Client: The target is ferrous iron transport protein A from Bacteroidota, or one domain of it: MTTLDQLRPGDTRTITNLRSSDLTIKLLEMGLLPGKAVQFNFKAPLGCPISVQISGYSLSLRIDEARLIEVA

My starting design is an 81-residue minibinder: SDDNMVYEEDDQSWAWGAERRDGKLYLWVYKQDDEGDAVAHAVRTVPVSPDISKDEMAAAVRAFAREAIASGKMTMKVLDR

In silico complex, binder last:
Amino acid sequence: MTTLDQLRPGDTRTITNLRSSDLTIKLLEMGLLPGKAVQFNFKAPLGCPISVQISGYSLSLRIDEARLIEVA
Amino acid sequence: SDDNMVYEEDDQSWAWGAERRDGKLYLWVYKQDDEGDAVAHAVRTVPVSPDISKDEMAAAVRAFAREAIASGKMTMKVLDR
Repeated sequence: MTTLDQLRPGDTRTITNLRSSDLTIKLLEMGLLPGKAVQFNFKAPLGCPISVQISGYSLSLRIDEARLIEVA
Repeated sequence: SDDNMVYEEDDQSWAWGAERRDGKLYLWVYKQDDEGDAVAHAVRTVPVSPDISKDEMAAAVRAFAREAIASGKMTMKVLDR
């Protein structure tokens, strides 16, 4: 199982699940939905920010948010 | 471990990095806000020799960052709460 924080530049994956958390509703409202394709842009060495492209727009995520997003 | 990646920051909220992978060099530059979020960024991918050094990677991403910052051709973050 792979989460979004484990990707590298050049990776494109499909979201399969979001782990249960106080943050899950926020992430769903940002458009991080199962079935959506996500393209990894970059991650800063300390783990944040993590930049991804989804549905024609970019998001800036913290590592604790990215760890909730399972991809395949 | 980190032989495939370089990363630098300046004193004006810009950061940039590069990662080599599978014959390509992935370059990125971004601007961060006071909370550390990437509010604008640019990316580029170029083919590279597997023999490219970390110094050459650093030089490449510095040149890309200078170009992107000067031109302002950036992708803006659009879903910020």

How does it sit?

Consultant: Its sheet lies against the target. Binder Trp28, Tyr30, Ala38 and His41 surround target Phe42, while binder Tyr7 rests on target Ala44 and Pro45. Binder Tyr26 covers target Pro9 and Gly10, and binder Glu19 and Arg21 form salt bridges with target Arg8 and Asp11, respectively. In the binder's tail, Val78 and Leu79 meet target Tyr57 and Leu59. All structures and rankings here come from computation, not measurement.

Client: What does p.Gly36Leu do to the binder?

Consultant: It ranks far worse than the start. Gly36 only grazes target Pro49, and with leucine no reliable complex is predicted. So slight a contact explains little; perhaps the binder's backbone needs glycine here.

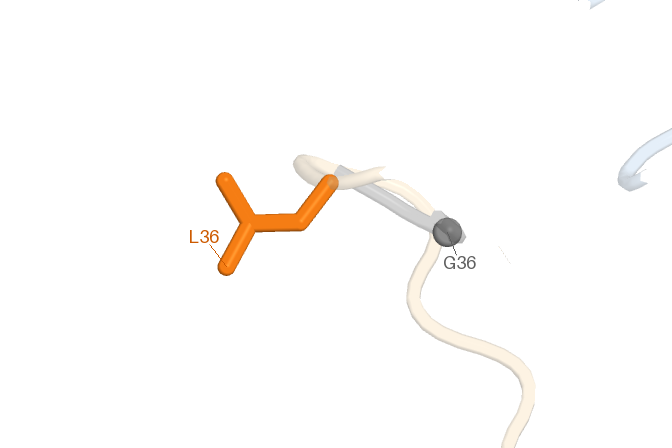
p.Gly36Leu overlaid on the earlier pose, with no target residue near enough to draw; close-ups show old side chains gray, new ones orange and target residues blue. Here and below, any dashes link polar atoms that lie close in one sampled model; only those that persist from model to model count as bonds in the text.

Client: What about p.Tyr26Phe with p.Leu79Trp?

Consultant: This ranks better and becomes the best design so far, so both mutations carry forward. Phe26 covers target Pro9 and Gly10 without the hydroxyl. Trp79 keeps leucine's contact with target Leu59 and adds target Glu29 and Met30, while binder Val78 gains a backbone hydrogen bond with target Ser58. The broader ring plausibly buries more surface, though neither mutation can be credited alone.

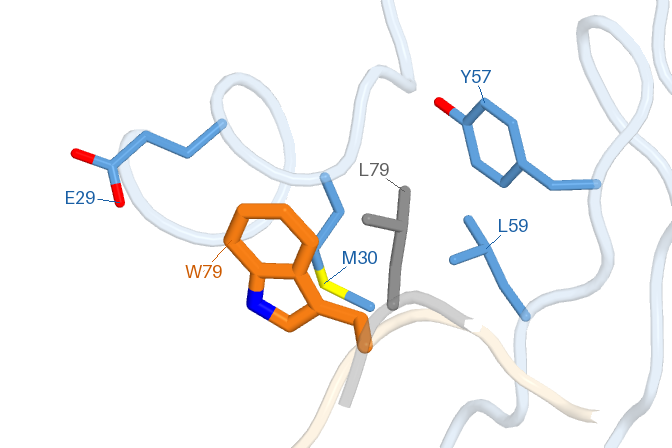
p.Leu79Trp beside target Glu29, Met30, Tyr57 and Leu59.

Client: And p.Arg21Glu on that design?

Consultant: It is predicted to be severely damaging. Arg21 pairs with target Asp11 and hydrogen-bonds to the backbone of target Pro9. Glutamate can do neither and probably repels the aspartate; the binder's placement becomes uncertain.

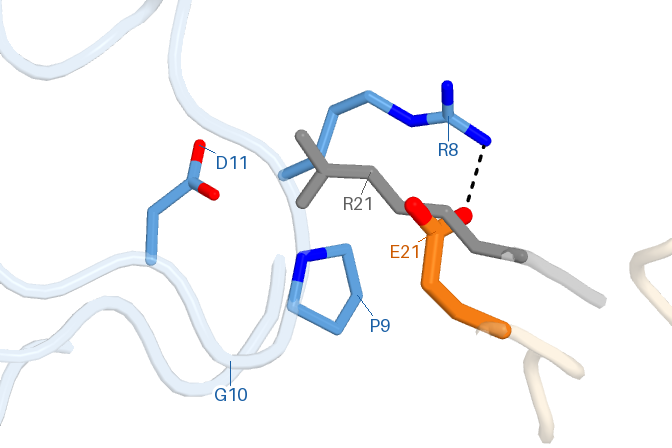
p.Arg21Glu near target Arg8, Pro9 and Asp11.

Client: How does p.His41Tyr with p.Lys77Leu fare?

Consultant: It ranks far worse than the best design so far. His41 lies against target Phe42, Lys77 skims target Ser58 and Ser60, and the variant has no dependable pose. The larger tyrosine may crowd the interface, but leucine could also contribute.

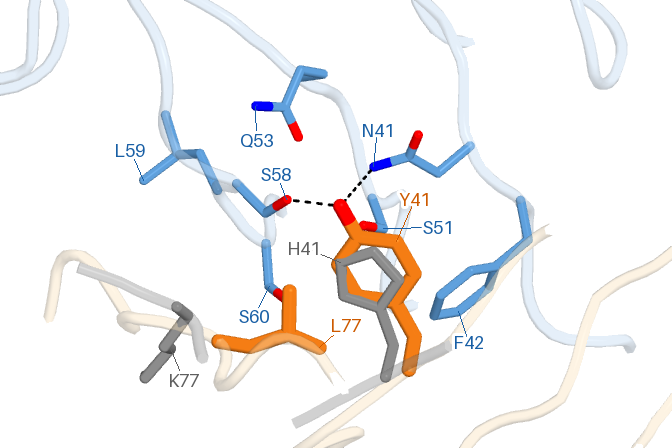
p.His41Tyr and p.Lys77Leu with target Phe42, Ser58 and Ser60.

Client: What of p.Trp28Phe with p.Asp37Asn?

Consultant: The pair ranks worse. Phe28 still touches target Phe42, but neutral Asn37 gives up the salt bridge to target Arg62 and merely brushes target Ser60. Binder Val78 also loses its backbone hydrogen bond. The missing charge is a plausible cause, as is the smaller ring.

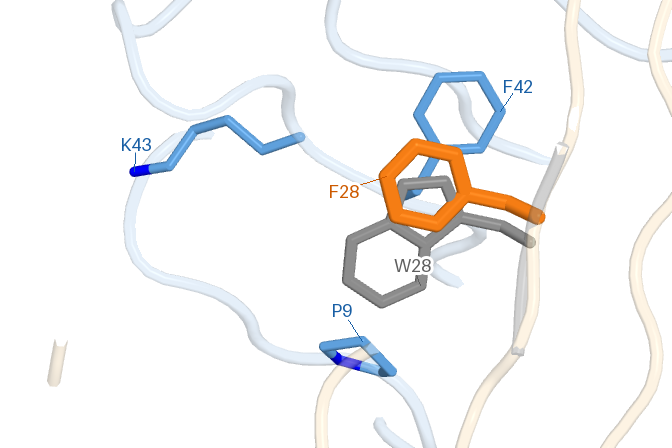
p.Trp28Phe beside target Pro9, Phe42 and Lys43.

Client: And p.Arg20Met?

Consultant: That ranks far worse. Both side chains hardly reach target Arg8, so their contacts don't explain it. Binder Tyr7 loses target Ala44 and Pro45, suggesting an indirect effect on the sheet.

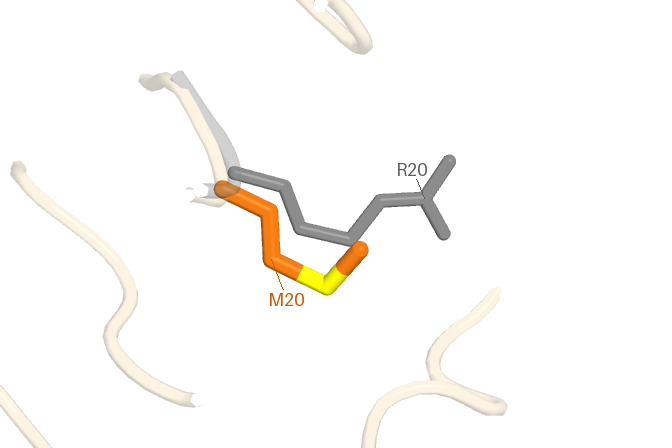
p.Arg20Met, with no target residue near enough to draw.

Client: What happens with p.Ala38Leu?

Consultant: It is predicted to be damaging. Leucine keeps alanine's contacts with target Phe42 and Pro49 and its backbone hydrogen bond to target Ser60, and now presses against that serine too. However, binder Val78 loses target Tyr57 and Ser58, and binder Tyr7 loses target Ala44. Despite some new packing along the sheet, the extra bulk seems to shift the fit unfavorably.

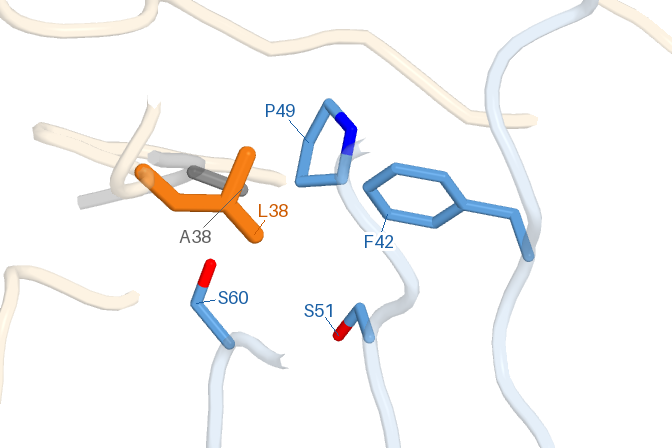
p.Ala38Leu among target Phe42, Pro49 and Ser60.

Client: How about p.Trp28Val with p.Asp37Trp?

Consultant: This variant ranks far worse, with no convincing docked arrangement. It removes both an aromatic partner of target Phe42 and the acid paired with target Arg62; either loss could matter.

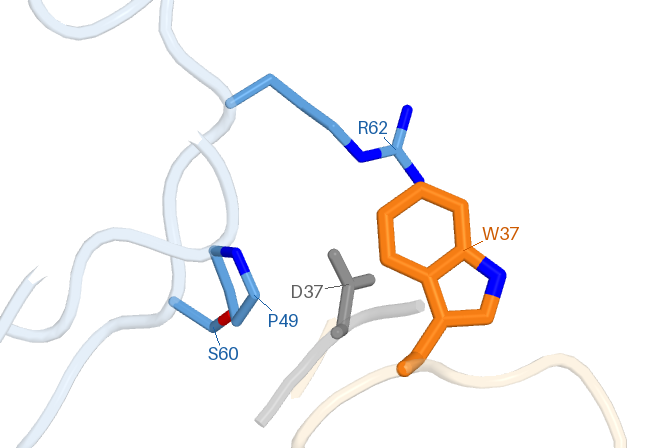
p.Asp37Trp overlaid on the earlier pose, near target Pro49, Ser60 and Arg62.

Client: And p.His41Phe with p.Arg81His?

Consultant: Together they are predicted to be very damaging, leaving no trustworthy pose. Arg81 bridges to target Glu65 and hydrogen-bonds to the backbone of target Ser60, a role that shorter, mostly neutral histidine would struggle to fill. Phe41 may also crowd target Phe42.

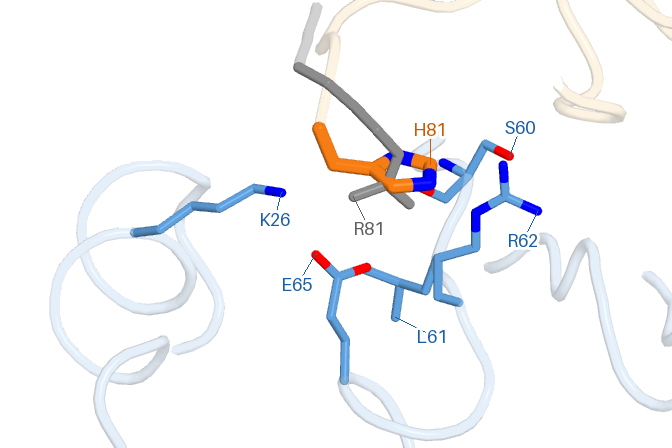
p.Arg81His near target Ser60, Arg62 and Glu65.

Client: How does p.Trp28Phe with p.Trp79Tyr compare?

Consultant: It ranks worse than the best design so far. Phe28 retains target Phe42, while Tyr79 keeps target Met30 but trades target Glu29 and Leu59 for target Lys26. Binder Val78 also loses its backbone hydrogen bond with target Ser58. Either smaller ring may cover the target less well.

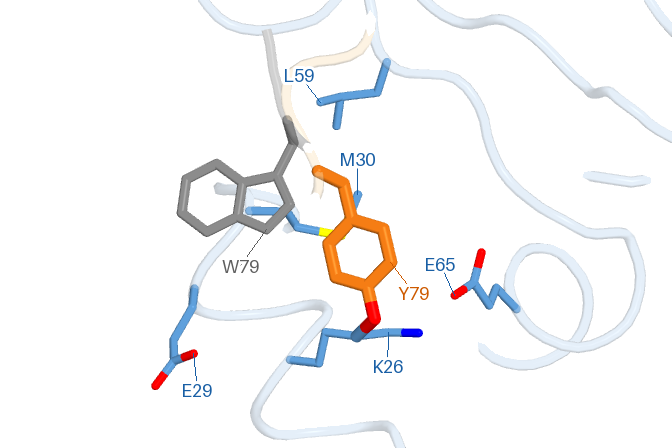
p.Trp79Tyr beside target Lys26, Glu29, Met30 and Leu59.

Client: What does p.His41Ala do?

Consultant: It is predicted to be advantageous and joins p.Tyr26Phe and p.Leu79Trp in the best design so far. Alanine still touches target Phe42, while binder Val43 gains target Asn41 and Phe42, and binder Met76 gains target Ser58. Binder Val78 loses its contacts, and binder Ala38 leaves target Phe42. The small side chain probably lets neighboring residues settle closer.

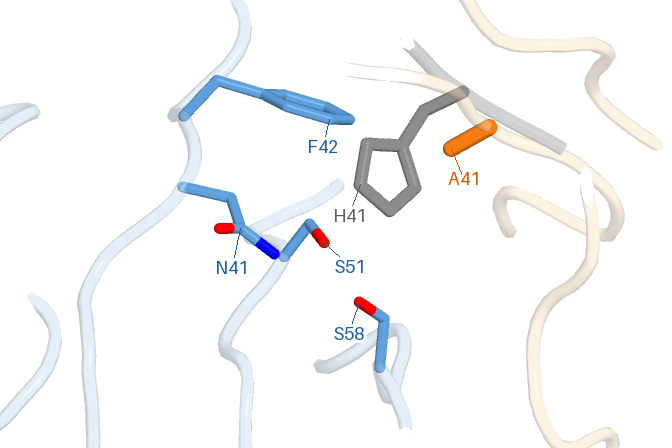
p.His41Ala near target Asn41, Phe42, Ser51 and Ser58.

Client: What about p.Phe26Lys with p.Lys77Arg?

Consultant: It ranks far worse and cannot be placed reliably. Phe26 covers target Pro9 and Gly10, a patch probably ill suited to a charge. Lys77 by now lies along target Met30, Tyr57 and Leu59, where arginine's broader tip might fit poorly.

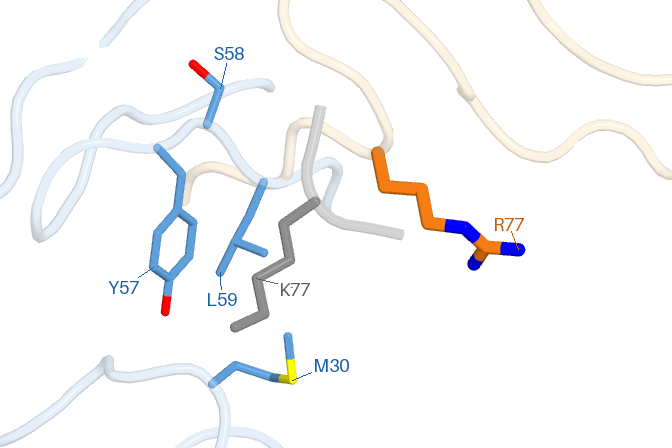
p.Lys77Arg overlaid on the earlier pose, near target Met30, Tyr57 and Leu59.

Client: And p.Tyr30Glu with p.Met76Thr?

Consultant: Heavy damage is predicted, with no clear pose. Tyr30 rests on target Phe42 and Pro49, and Met76 spans target Ser58 to Ser60. An acid and a short, branched side chain probably cannot replace that packing.

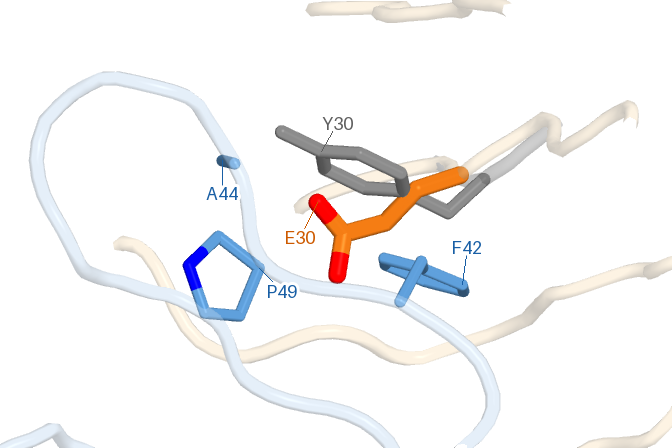
p.Tyr30Glu overlaid on the earlier pose, near target Phe42, Ala44 and Pro49.

Client: How does p.Asp37Arg with p.Ala38Val rank?

Consultant: Far worse. Arg37 finds no lasting partner, and target Arg62 loses its salt bridges to binder positions 35 and 37. Val38 touches target Pro49 and Ser60 but lacks alanine's backbone hydrogen bond. Charge repulsion and added bulk may both contribute.

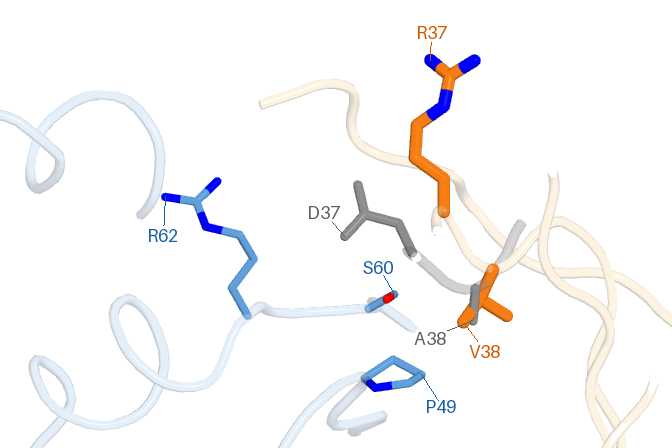
p.Asp37Arg and p.Ala38Val with target Pro49, Ser60 and Arg62.

Client: What of p.Val43Glu with p.Arg81Asp?

Consultant: They are predicted to be strongly damaging, and no credible complex emerges. One acid replaces valine against target Asn41 and Phe42; the other replaces the arginine paired with target Glu65. Buried charge and repulsion are plausible costs.

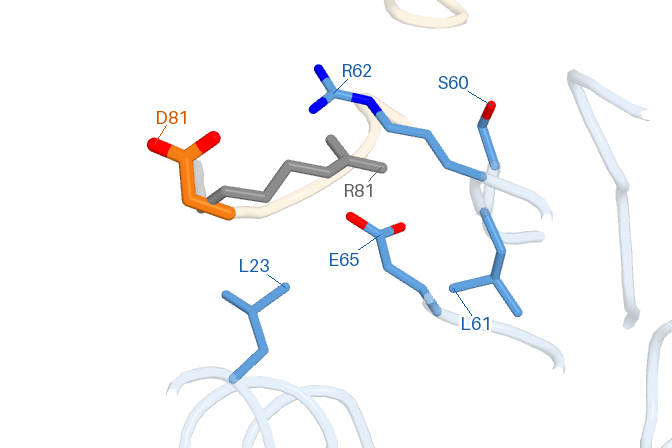
p.Arg81Asp overlaid on the earlier pose, near target Leu23, Arg62 and Glu65.

Client: And p.Arg21Met?

Consultant: It ranks worse. Methionine lies against target Arg8 and Pro9 but forfeits arginine's hydrogen bond and its bridge to target Asp11. The drop is milder than with glutamate, consistent with removing an attraction without adding repulsion.

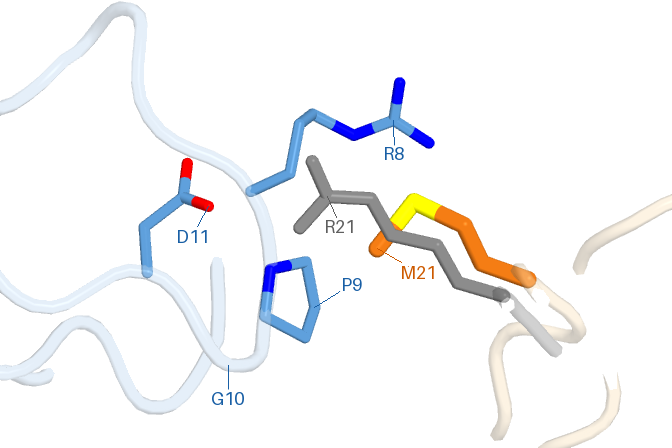
p.Arg21Met beside target Arg8, Pro9 and Asp11.

Client: What happens with p.Ala41Trp and p.Val43Thr?

Consultant: The variant ranks far worse. Trp41 keeps target Phe42, hydrogen-bonds to target Ser51 and reaches target Ser58, Leu59 and Ser60, exactly the residues binder Met76 loses. Thr43 keeps target Phe42 but loses target Asn41. Tryptophan appears to displace the methionine, although threonine may share the blame.

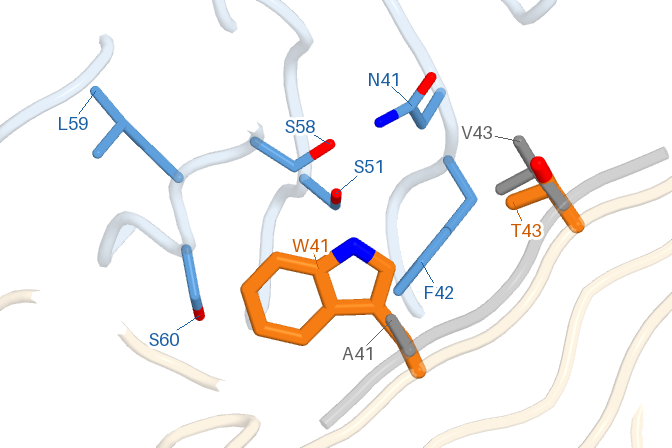
p.Ala41Trp and p.Val43Thr with target Asn41, Phe42, Ser51 and Ser58.

Client: And p.Glu19Val with p.Met76Arg?

Consultant: These are predicted to be severely damaging, with the pose unresolved. Valine cannot keep Glu19's salt bridge to target Arg8, and arginine brings charge where methionine fits against target Ser58 to Ser60. Either could be responsible.

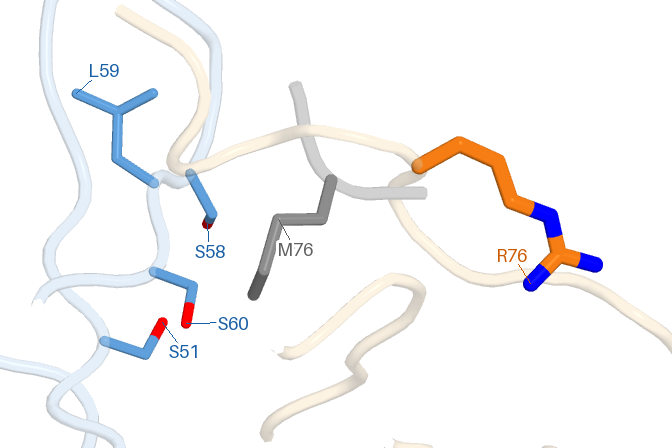
p.Met76Arg overlaid on the earlier pose, near target Ser58, Leu59 and Ser60.

Client: Which design is best overall?

Consultant: The one with p.Tyr26Phe, p.His41Ala and p.Leu79Trp, which ranks far better than the start and has a confidently predicted interface: SDDNMVYEEDDQSWAWGAERRDGKLFLWVYKQDDEGDAVAAAVRTVPVSPDISKDEMAAAVRAFAREAIASGKMTMKVWDR

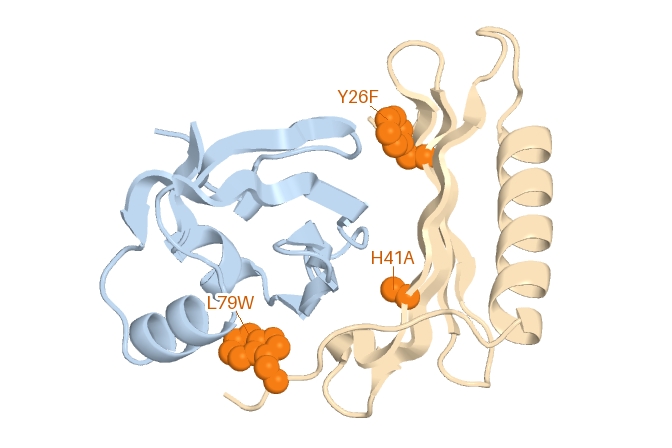
The final complex, target pale blue and binder pale orange, with side chains that differ from the start as orange spheres.

Client: What does this target want from a binder?

Consultant: Around target Phe42, the predictions favor binder aromatics at 28 and 30, alanines at 38 and 41, and valine at 43. They favor binder Phe26 over target Pro9, and a tail whose Met76, Lys77 and Trp79 cover the target's Ser58 strand and Met30 helix. Charges are best matched: binder Glu19 to target Arg8, Arg21 to target Asp11, Glu35 and Asp37 to target Arg62, and Arg81 to target Glu65. Many of these preferences rest on paired mutations and remain tentative. The predictions argue against bulk at binder positions 38 and 41, removed or reversed charges in those salt bridges, and new charges on nonpolar patches. They also favor keeping binder Gly36 and Arg20, however slight their contacts look.